The surface covered by this binder lay across several β-strands and their adjoining loops, where exposed leucine and tyrosine side chains sat among charged and polar ones. It belonged to the fucolectin tachylectin-4 pentraxin-1 domain-containing protein of Pinctada imbricata, and the binder was a helical miniprotein of 66 residues. All structures and binding outcomes here were predicted by a computer model, and none was measured.

Target sequence: MFETYYHTHLGNMSNLAYKKLTLQSSTFQNKRGRILSSDKAVDGINITNNEVHSCASTMEEARPYWYVDLGQEYCLKYVEIANRGDCCAQRLHDVEVTVAGHYKDFKKLCGFFKGPGTAGQIVVLNCPLKTKGRYVKIQIVDGIENFLTLCEVRVIGK

Starting binder sequence: MTFEEQIEAIMEENKDNADKMIDALAALYAKFQAAGGPETFTEFFQRWLQKNGERFRRTLDRAAEQ

Folding the sequences together gives this model.
């Protein structure tokens, strides 16, 4: 009973990234003109089949990144990443999640995911205790050309 | 001036400070909502980004480099 009550009250109410302003280093557009823009990662739709609902995706490039402006500074607890489920799940690897108080000053590490990801995996990265920031960046950092594909990103904090 | 034209002016006026550019865009959104617009700032800005996203990203990155 207590855990059910606690779980219910902590659902999506503390997702700081929901429909916030996002950018990414490039944006993939398929041959049919469908645009995998950065906002698809914060639309609140947990579908990981990119053919059913578009994920956010960069073009293939070295060190692709995506970030969100939470609008103000918050105390951050953890970041969730919903990985692509219809193909190419292994592309999610060597992922650095960093936090900044100012744009491009991403010096605070929240977490690192070595990967490779599995299909539809929900990757959870716990930030160090008392991590504060306004901007959250997700980046593949191994320097090899790759796509960063994010079907949903949640930033849990207060 | 259109809101799109105001976005362009904000980008030029704040080309040396990325946080100020982002803050000014958020303030424009508040004025947009006060004028009675039905969209959230995010919805309005995402429509604009569909056309201008790469250019905006490059502008913002340059502003952060000073």

In the starting model, the binder met the target with its second and third helices. Each variant was made from the best design up to that point, which I call the parent sequence, and was compared with it.

The first substitution, Arg47Leu, replaced an arginine on binder helix 3 that had no consistent contact with the target. Set against the parent sequence, the variant came out far behind in predicted affinity. The model could not place it on the target with confidence, and the contacts did not explain why. Arg47 may have mattered to the binder's own structure or surface charge, and it was retained.

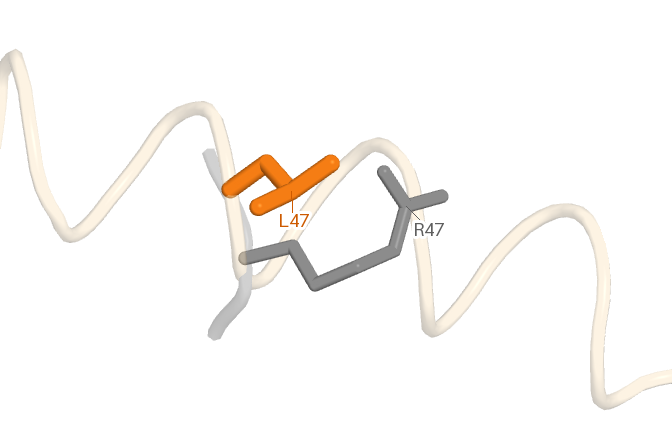
Arg47Leu laid onto the parent pose, with the old side chain gray and the new one orange; target residues, blue in the close-ups, are too distant to be drawn here. Dashes in these pictures mark polar contacts in a single prediction; only those that persist from model to model count as bonds in the text.

Phe56Ile, also on helix 3, removed a ring that rested against target Leu23. Applied to this binder, it was predicted to be highly detrimental to binding, and Phe56 stayed. No reliable complex emerged to inspect. Isoleucine is hydrophobic too, but shorter and β-branched, so I suspect the position depended on the particular reach and shape of phenylalanine.

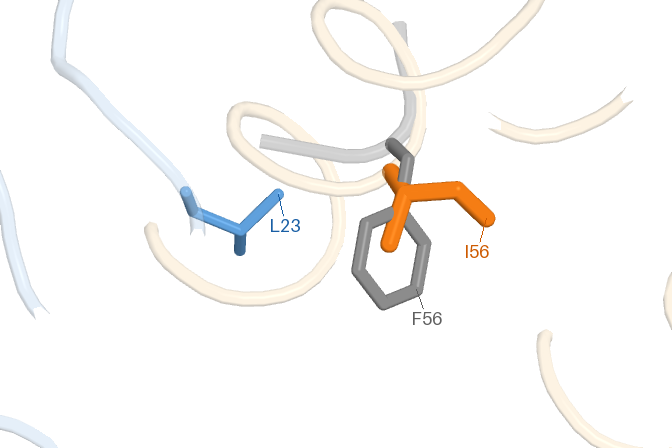
Phe56Ile laid onto the parent pose, with target Leu23.

Gln46Ala cut a helix 3 side chain that lay against target Asp39 back to a methyl group. For the modelled complex, this was a strongly affinity-reducing change, and it was dropped. The binder's placement became uncertain. Alanine suits a helix well, so the likelier cost was the loss of a long polar side chain able to reach the target.

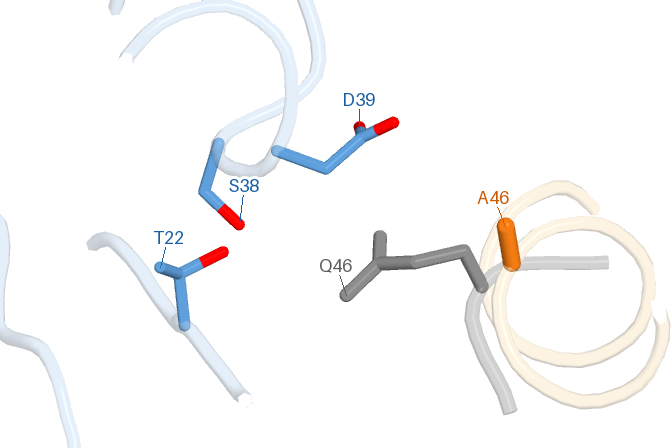
Gln46Ala superimposed on the parent pose, with target Thr22, Ser38 and Asp39.

Leu60Ile and Asp61Lys came together near the end of helix 3, where the leucine packed against target Tyr103 and the aspartate hydrogen-bonded to it. The pair yielded a binder expected to grip the target far less firmly than the parent sequence, and neither was kept. There was no trustworthy bound arrangement. Reshaping the leucine and replacing a hydrogen-bond acceptor with a positive charge could each have disturbed the hold on Tyr103, but their effects could not be separated.

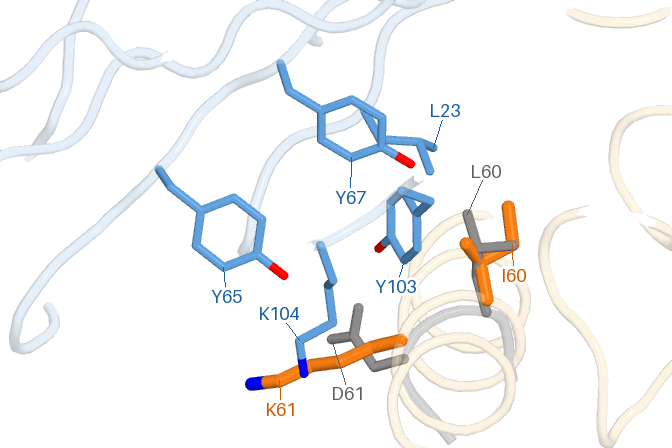
Leu60Ile and Asp61Lys laid onto the parent pose, with target Leu23, Tyr65, Tyr67, Tyr103 and Lys104.

On helix 2, Ala18Trp and Asp23Trp replaced an alanine touching target Tyr103 and an aspartate salt-bridged to target Arg134. When the variant was compared with the parent sequence, its predicted binding was judged far worse, and it was set aside. The model found no convincing way to seat it. Tryptophan cannot form that salt bridge, and two indole rings may have crowded the interface, though either substitution could have done most of the damage.

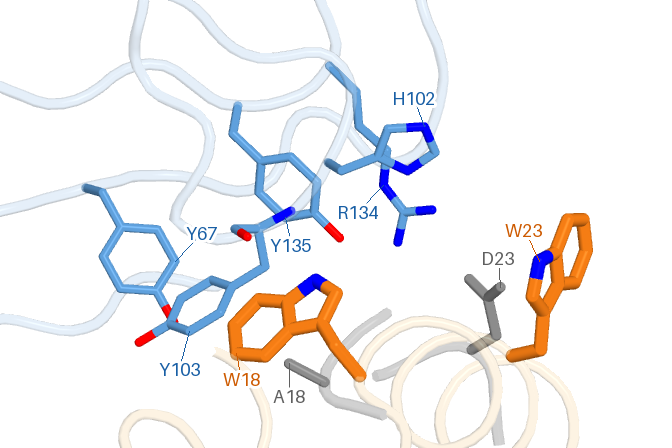
Ala18Trp and Asp23Trp laid onto the parent pose, with target Tyr67, His102, Tyr103, Arg134 and Tyr135.

Thr42Ser and Arg57Phe altered two well-separated sites on helix 3. The threonine had no persistent target contact, while the arginine hydrogen-bonded to the backbone of target Ser25. Set against the parent sequence, this variant's modelled binding was superior, and both substitutions were carried forward.

Ser42 now lay against target Asp39, while Phe57 only grazed target Leu23, Gln24, Tyr65 and Tyr103. Binder Gln46 gained packing and a hydrogen bond with target Thr27. Meanwhile binder Phe45 lost contact with target Leu21, and binder Leu49 and Phe56 with target Leu23. This suggested that helix 3 had settled differently, favoring its polar contacts, but neither substitution could be credited alone.

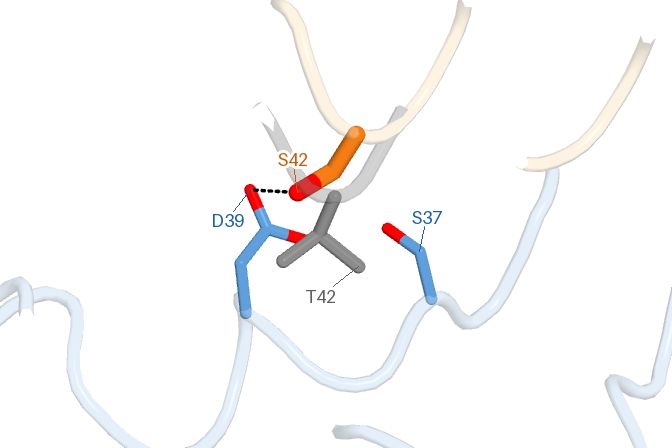
Thr42Ser with target Ser37 and Asp39, the earlier binder laid onto the variant's pose.

Phe45Ile and Leu60Ile replaced two helix 3 residues that, in this parent sequence, leaned on target Leu23 and Tyr103 respectively. The variant's computed affinity came out behind, so the parent sequence stood. Ile60 still packed against Tyr103, but Ile45 scarcely reached Leu23. That thinner contact was a plausible cause, as was putting two β-branched residues into one helix.

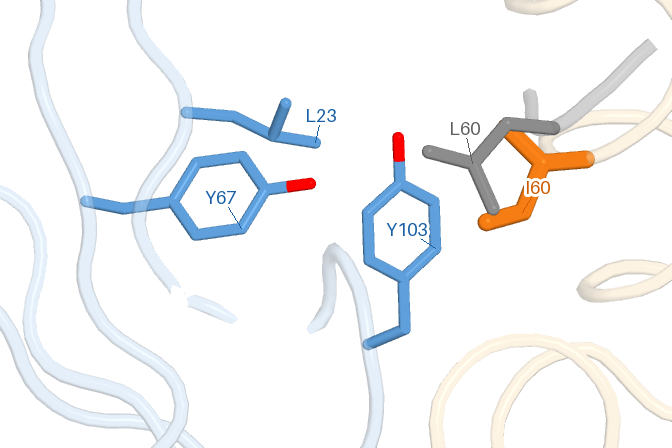
Leu60Ile with target Leu23, Tyr67 and Tyr103.

Tyr29Gln exchanged a helix 2 tyrosine that merely brushed target Lys19. Applied to this binder, it was predicted to be highly beneficial for binding, and it joined the parent sequence. The glutamine hydrogen-bonded to the backbone of Lys19 and packed against target Leu21. Its slimmer, more flexible side chain apparently fitted where the ring had done little, offering an amide to the loop's main chain while lying along the leucine.

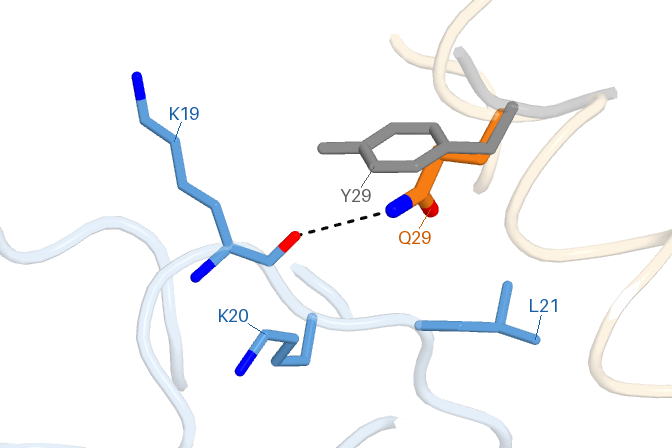
Tyr29Gln with target Lys19, Lys20 and Leu21.

Leu60Glu put a carboxylate in place of the helix 3 leucine that sat against target Tyr103. In the complex, this was predicted to be a sharply affinity-reducing change, and Leu60 remained. The variant could not be docked with any certainty. A charge is costly to shield from water, and glutamate was probably a poor replacement for a nonpolar surface fitted to the tyrosine ring.

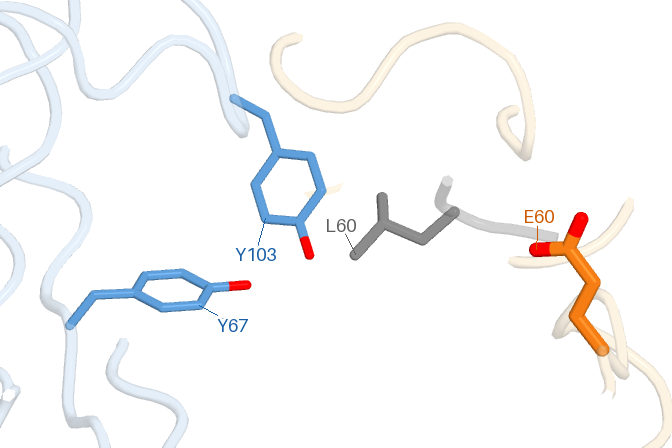
Leu60Glu superimposed on the parent pose, with target Tyr67 and Tyr103.

Ser42Gly removed the small side chain that touched target Asp39 near the start of helix 3. It yielded a binder expected to grip the target more firmly than the parent sequence, and it was carried forward. Gly42 hydrogen-bonded to Asp39 through its backbone, and binder Gln46 added packing against target Ile35. Backbone NH groups in a helix's first turn are free to bind a carboxylate, and having no side chain probably allowed a closer approach. That reading fitted the progression from threonine to serine to glycine.

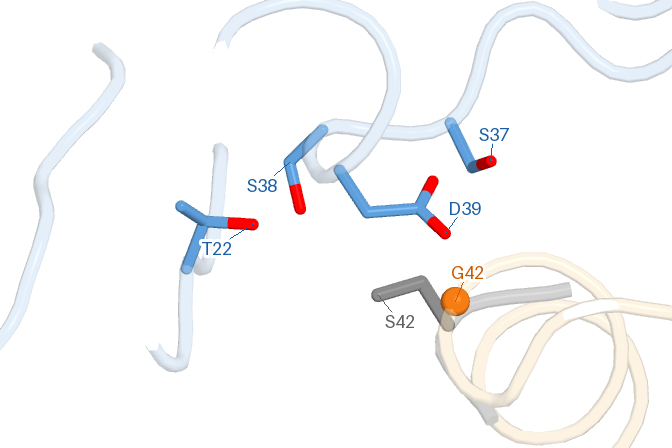
Ser42Gly with target Thr22, Ser37, Ser38 and Asp39.

Glu43Gln and Phe56Tyr were made together on helix 3. The glutamate packed against target Ile35 and Lys40 and formed a salt bridge with the lysine, while Phe56 was by now back against target Leu23. Compared with the parent sequence, the variant's computed binding was judged far worse, and both were discarded. No dependable structure of the complex resulted. Neutralizing the glutamate would remove the ion pair, and the added hydroxyl might have been unwelcome in nonpolar surroundings; either or both could have been responsible.

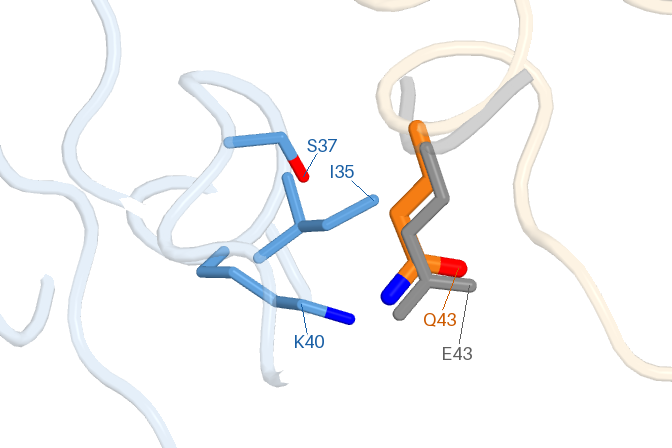
Glu43Gln laid onto the parent pose, with target Ile35, Ser37 and Lys40.

Glu43Trp changed that glutamate alone, replacing the partner of target Ile35 and Lys40 with a large aromatic. Its predicted binding was inferior to that of the parent sequence, and Glu43 was kept. Trp43 found no stable target contact, and the backbone hydrogen bonds from binder Gly42 to target Asp39 and from binder Asp19 to target Arg134 disappeared. Binder Leu25 gained packing with target Leu21, and binder Gln33 a hydrogen bond to the backbone of target Lys19. These apparently did not make up for the lost salt bridge and hydrogen bonds.

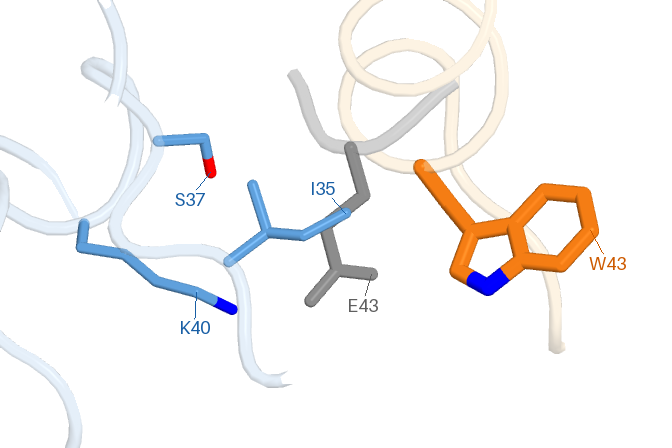
Glu43Trp with target Ile35, Ser37 and Lys40.

Phe45Tyr added a hydroxyl to a helix 3 ring that lay against target Leu23. In modelled affinity the variant came out behind the parent sequence, and it was not adopted. Tyr45 still packed against Leu23, so the contacts gave no explanation. One possibility was that the hydroxyl became partly buried without a partner.

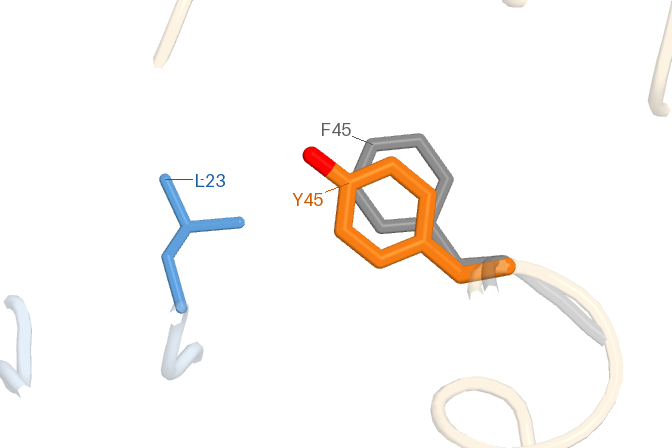
Phe45Tyr with target Leu23.

Ile22Phe enlarged a helix 2 residue nestled against target Asp69, Tyr103 and Tyr135. Applied to this binder, it was predicted to be roughly neutral for binding, and the parent sequence kept its isoleucine. The ring preserved those contacts and also reached target Leu21, Leu23 and Tyr67. Binder Asp19 gained packing against target Tyr135, but binder Asp61 lost its hydrogen bond to target Tyr103. The gains and the loss may have cancelled, since a wider footprint brought no clear advantage.

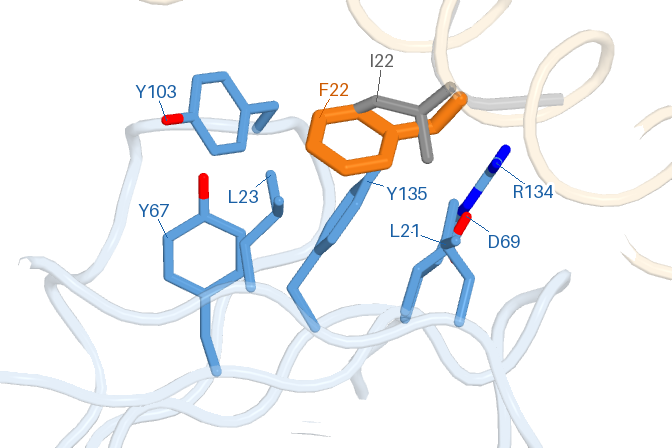
Ile22Phe with target Leu21, Leu23, Tyr67, Asp69, Tyr103, Arg134 and Tyr135.

Leu25Glu and Leu60Ala removed two leucines, one on helix 2 that just skimmed target Leu21 and one on helix 3 that pressed against target Tyr103. Together they were a strongly affinity-reducing change in the prediction, and neither was retained. The model did not settle on a binding position. Alanine would offer Tyr103 much less surface, and a glutamate at position 25 might have upset the binder's own packing, but the blame could not be divided.

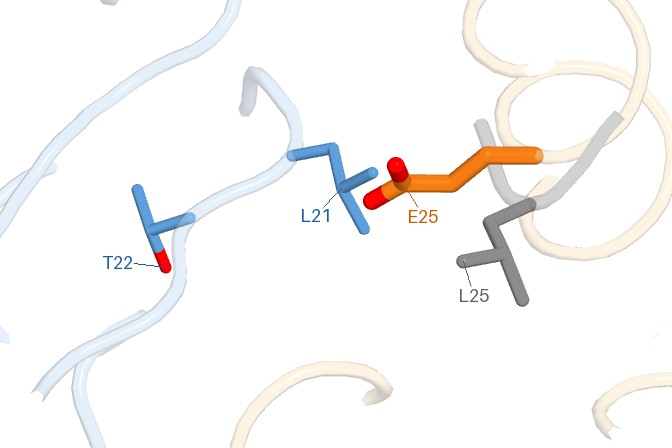
Leu25Glu laid onto the parent pose, with target Leu21 and Thr22.

Ala18Met lengthened the small helix 2 side chain that abutted target Tyr103. It yielded a binder predicted to hold the target far less firmly than the parent sequence, so Ala18 stayed. Met18 still touched Tyr103, but binder Ile22 lost its packing against target Tyr103 and Tyr135, and binder Asp61 lost its hydrogen bond to Tyr103. The extra bulk probably wedged this part of the interface open, which would also be consistent with the variant that carried tryptophan here.

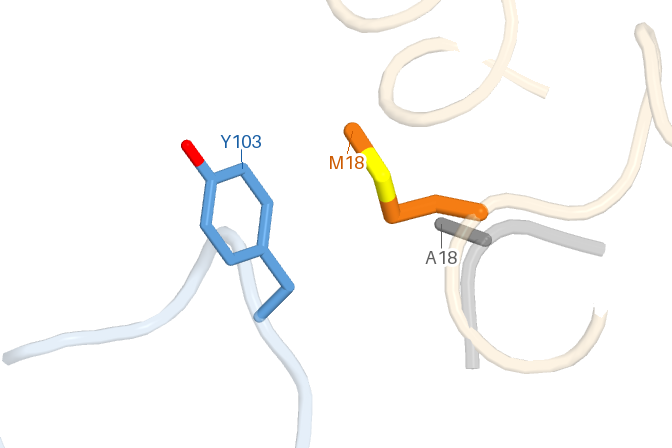
Ala18Met with target Tyr103.

The best design overall differed from the start by Tyr29Gln, Thr42Gly (by way of serine) and Arg57Phe. Its predicted binding was far better than that of the starting binder, and its interface was modelled with confidence.

Final binder sequence: MTFEEQIEAIMEENKDNADKMIDALAALQAKFQAAGGPETFGEFFQRWLQKNGERFFRTLDRAAEQ

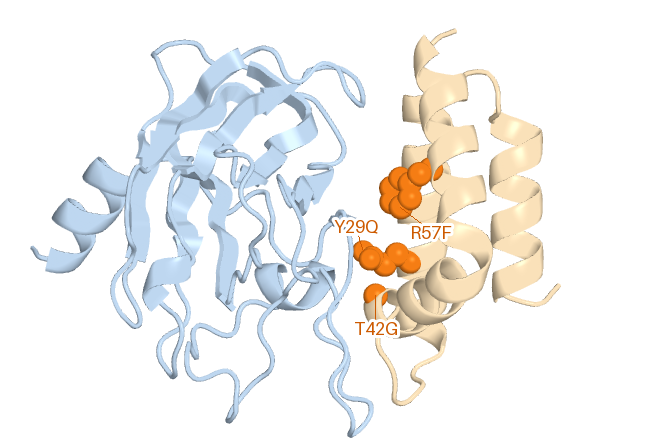
The whole final complex, with the target pale blue, the binder pale orange and the side chains that differ from the start as orange spheres.

Taken together, the predictions favored a close fit around target Tyr103, supplied by binder Ala18, Ile22, Leu60 and Ala64, with a hydrogen bond from Asp61. Position 18 did best small and position 60 as leucine, while position 22 accepted either isoleucine or phenylalanine. Polar pairs bordered this cluster in the final model: binder Asp19 with target His102 and Tyr135, binder Asp23 with target Arg134, and binder Asp61 with target Lys104. None of those aspartates was tested alone.

Over target Leu23, the favored design placed phenylalanines at binder positions 45, 56 and 57, and beside target Leu21 it had a glutamine at position 29 that reached the backbone of target Lys19. Around target Asp39 and Lys40, the predictions preferred glycine at binder position 42 and glutamate at 43, with binder Gln46 extending to target Thr27 and Ile35. They disfavored bulk at binder position 18, a negative charge at 60, tryptophan at 43, tyrosine at 45, alanine at 46 and isoleucine at 56. They also disfavored leucine in place of Arg47, even though that arginine had no lasting contact with the target.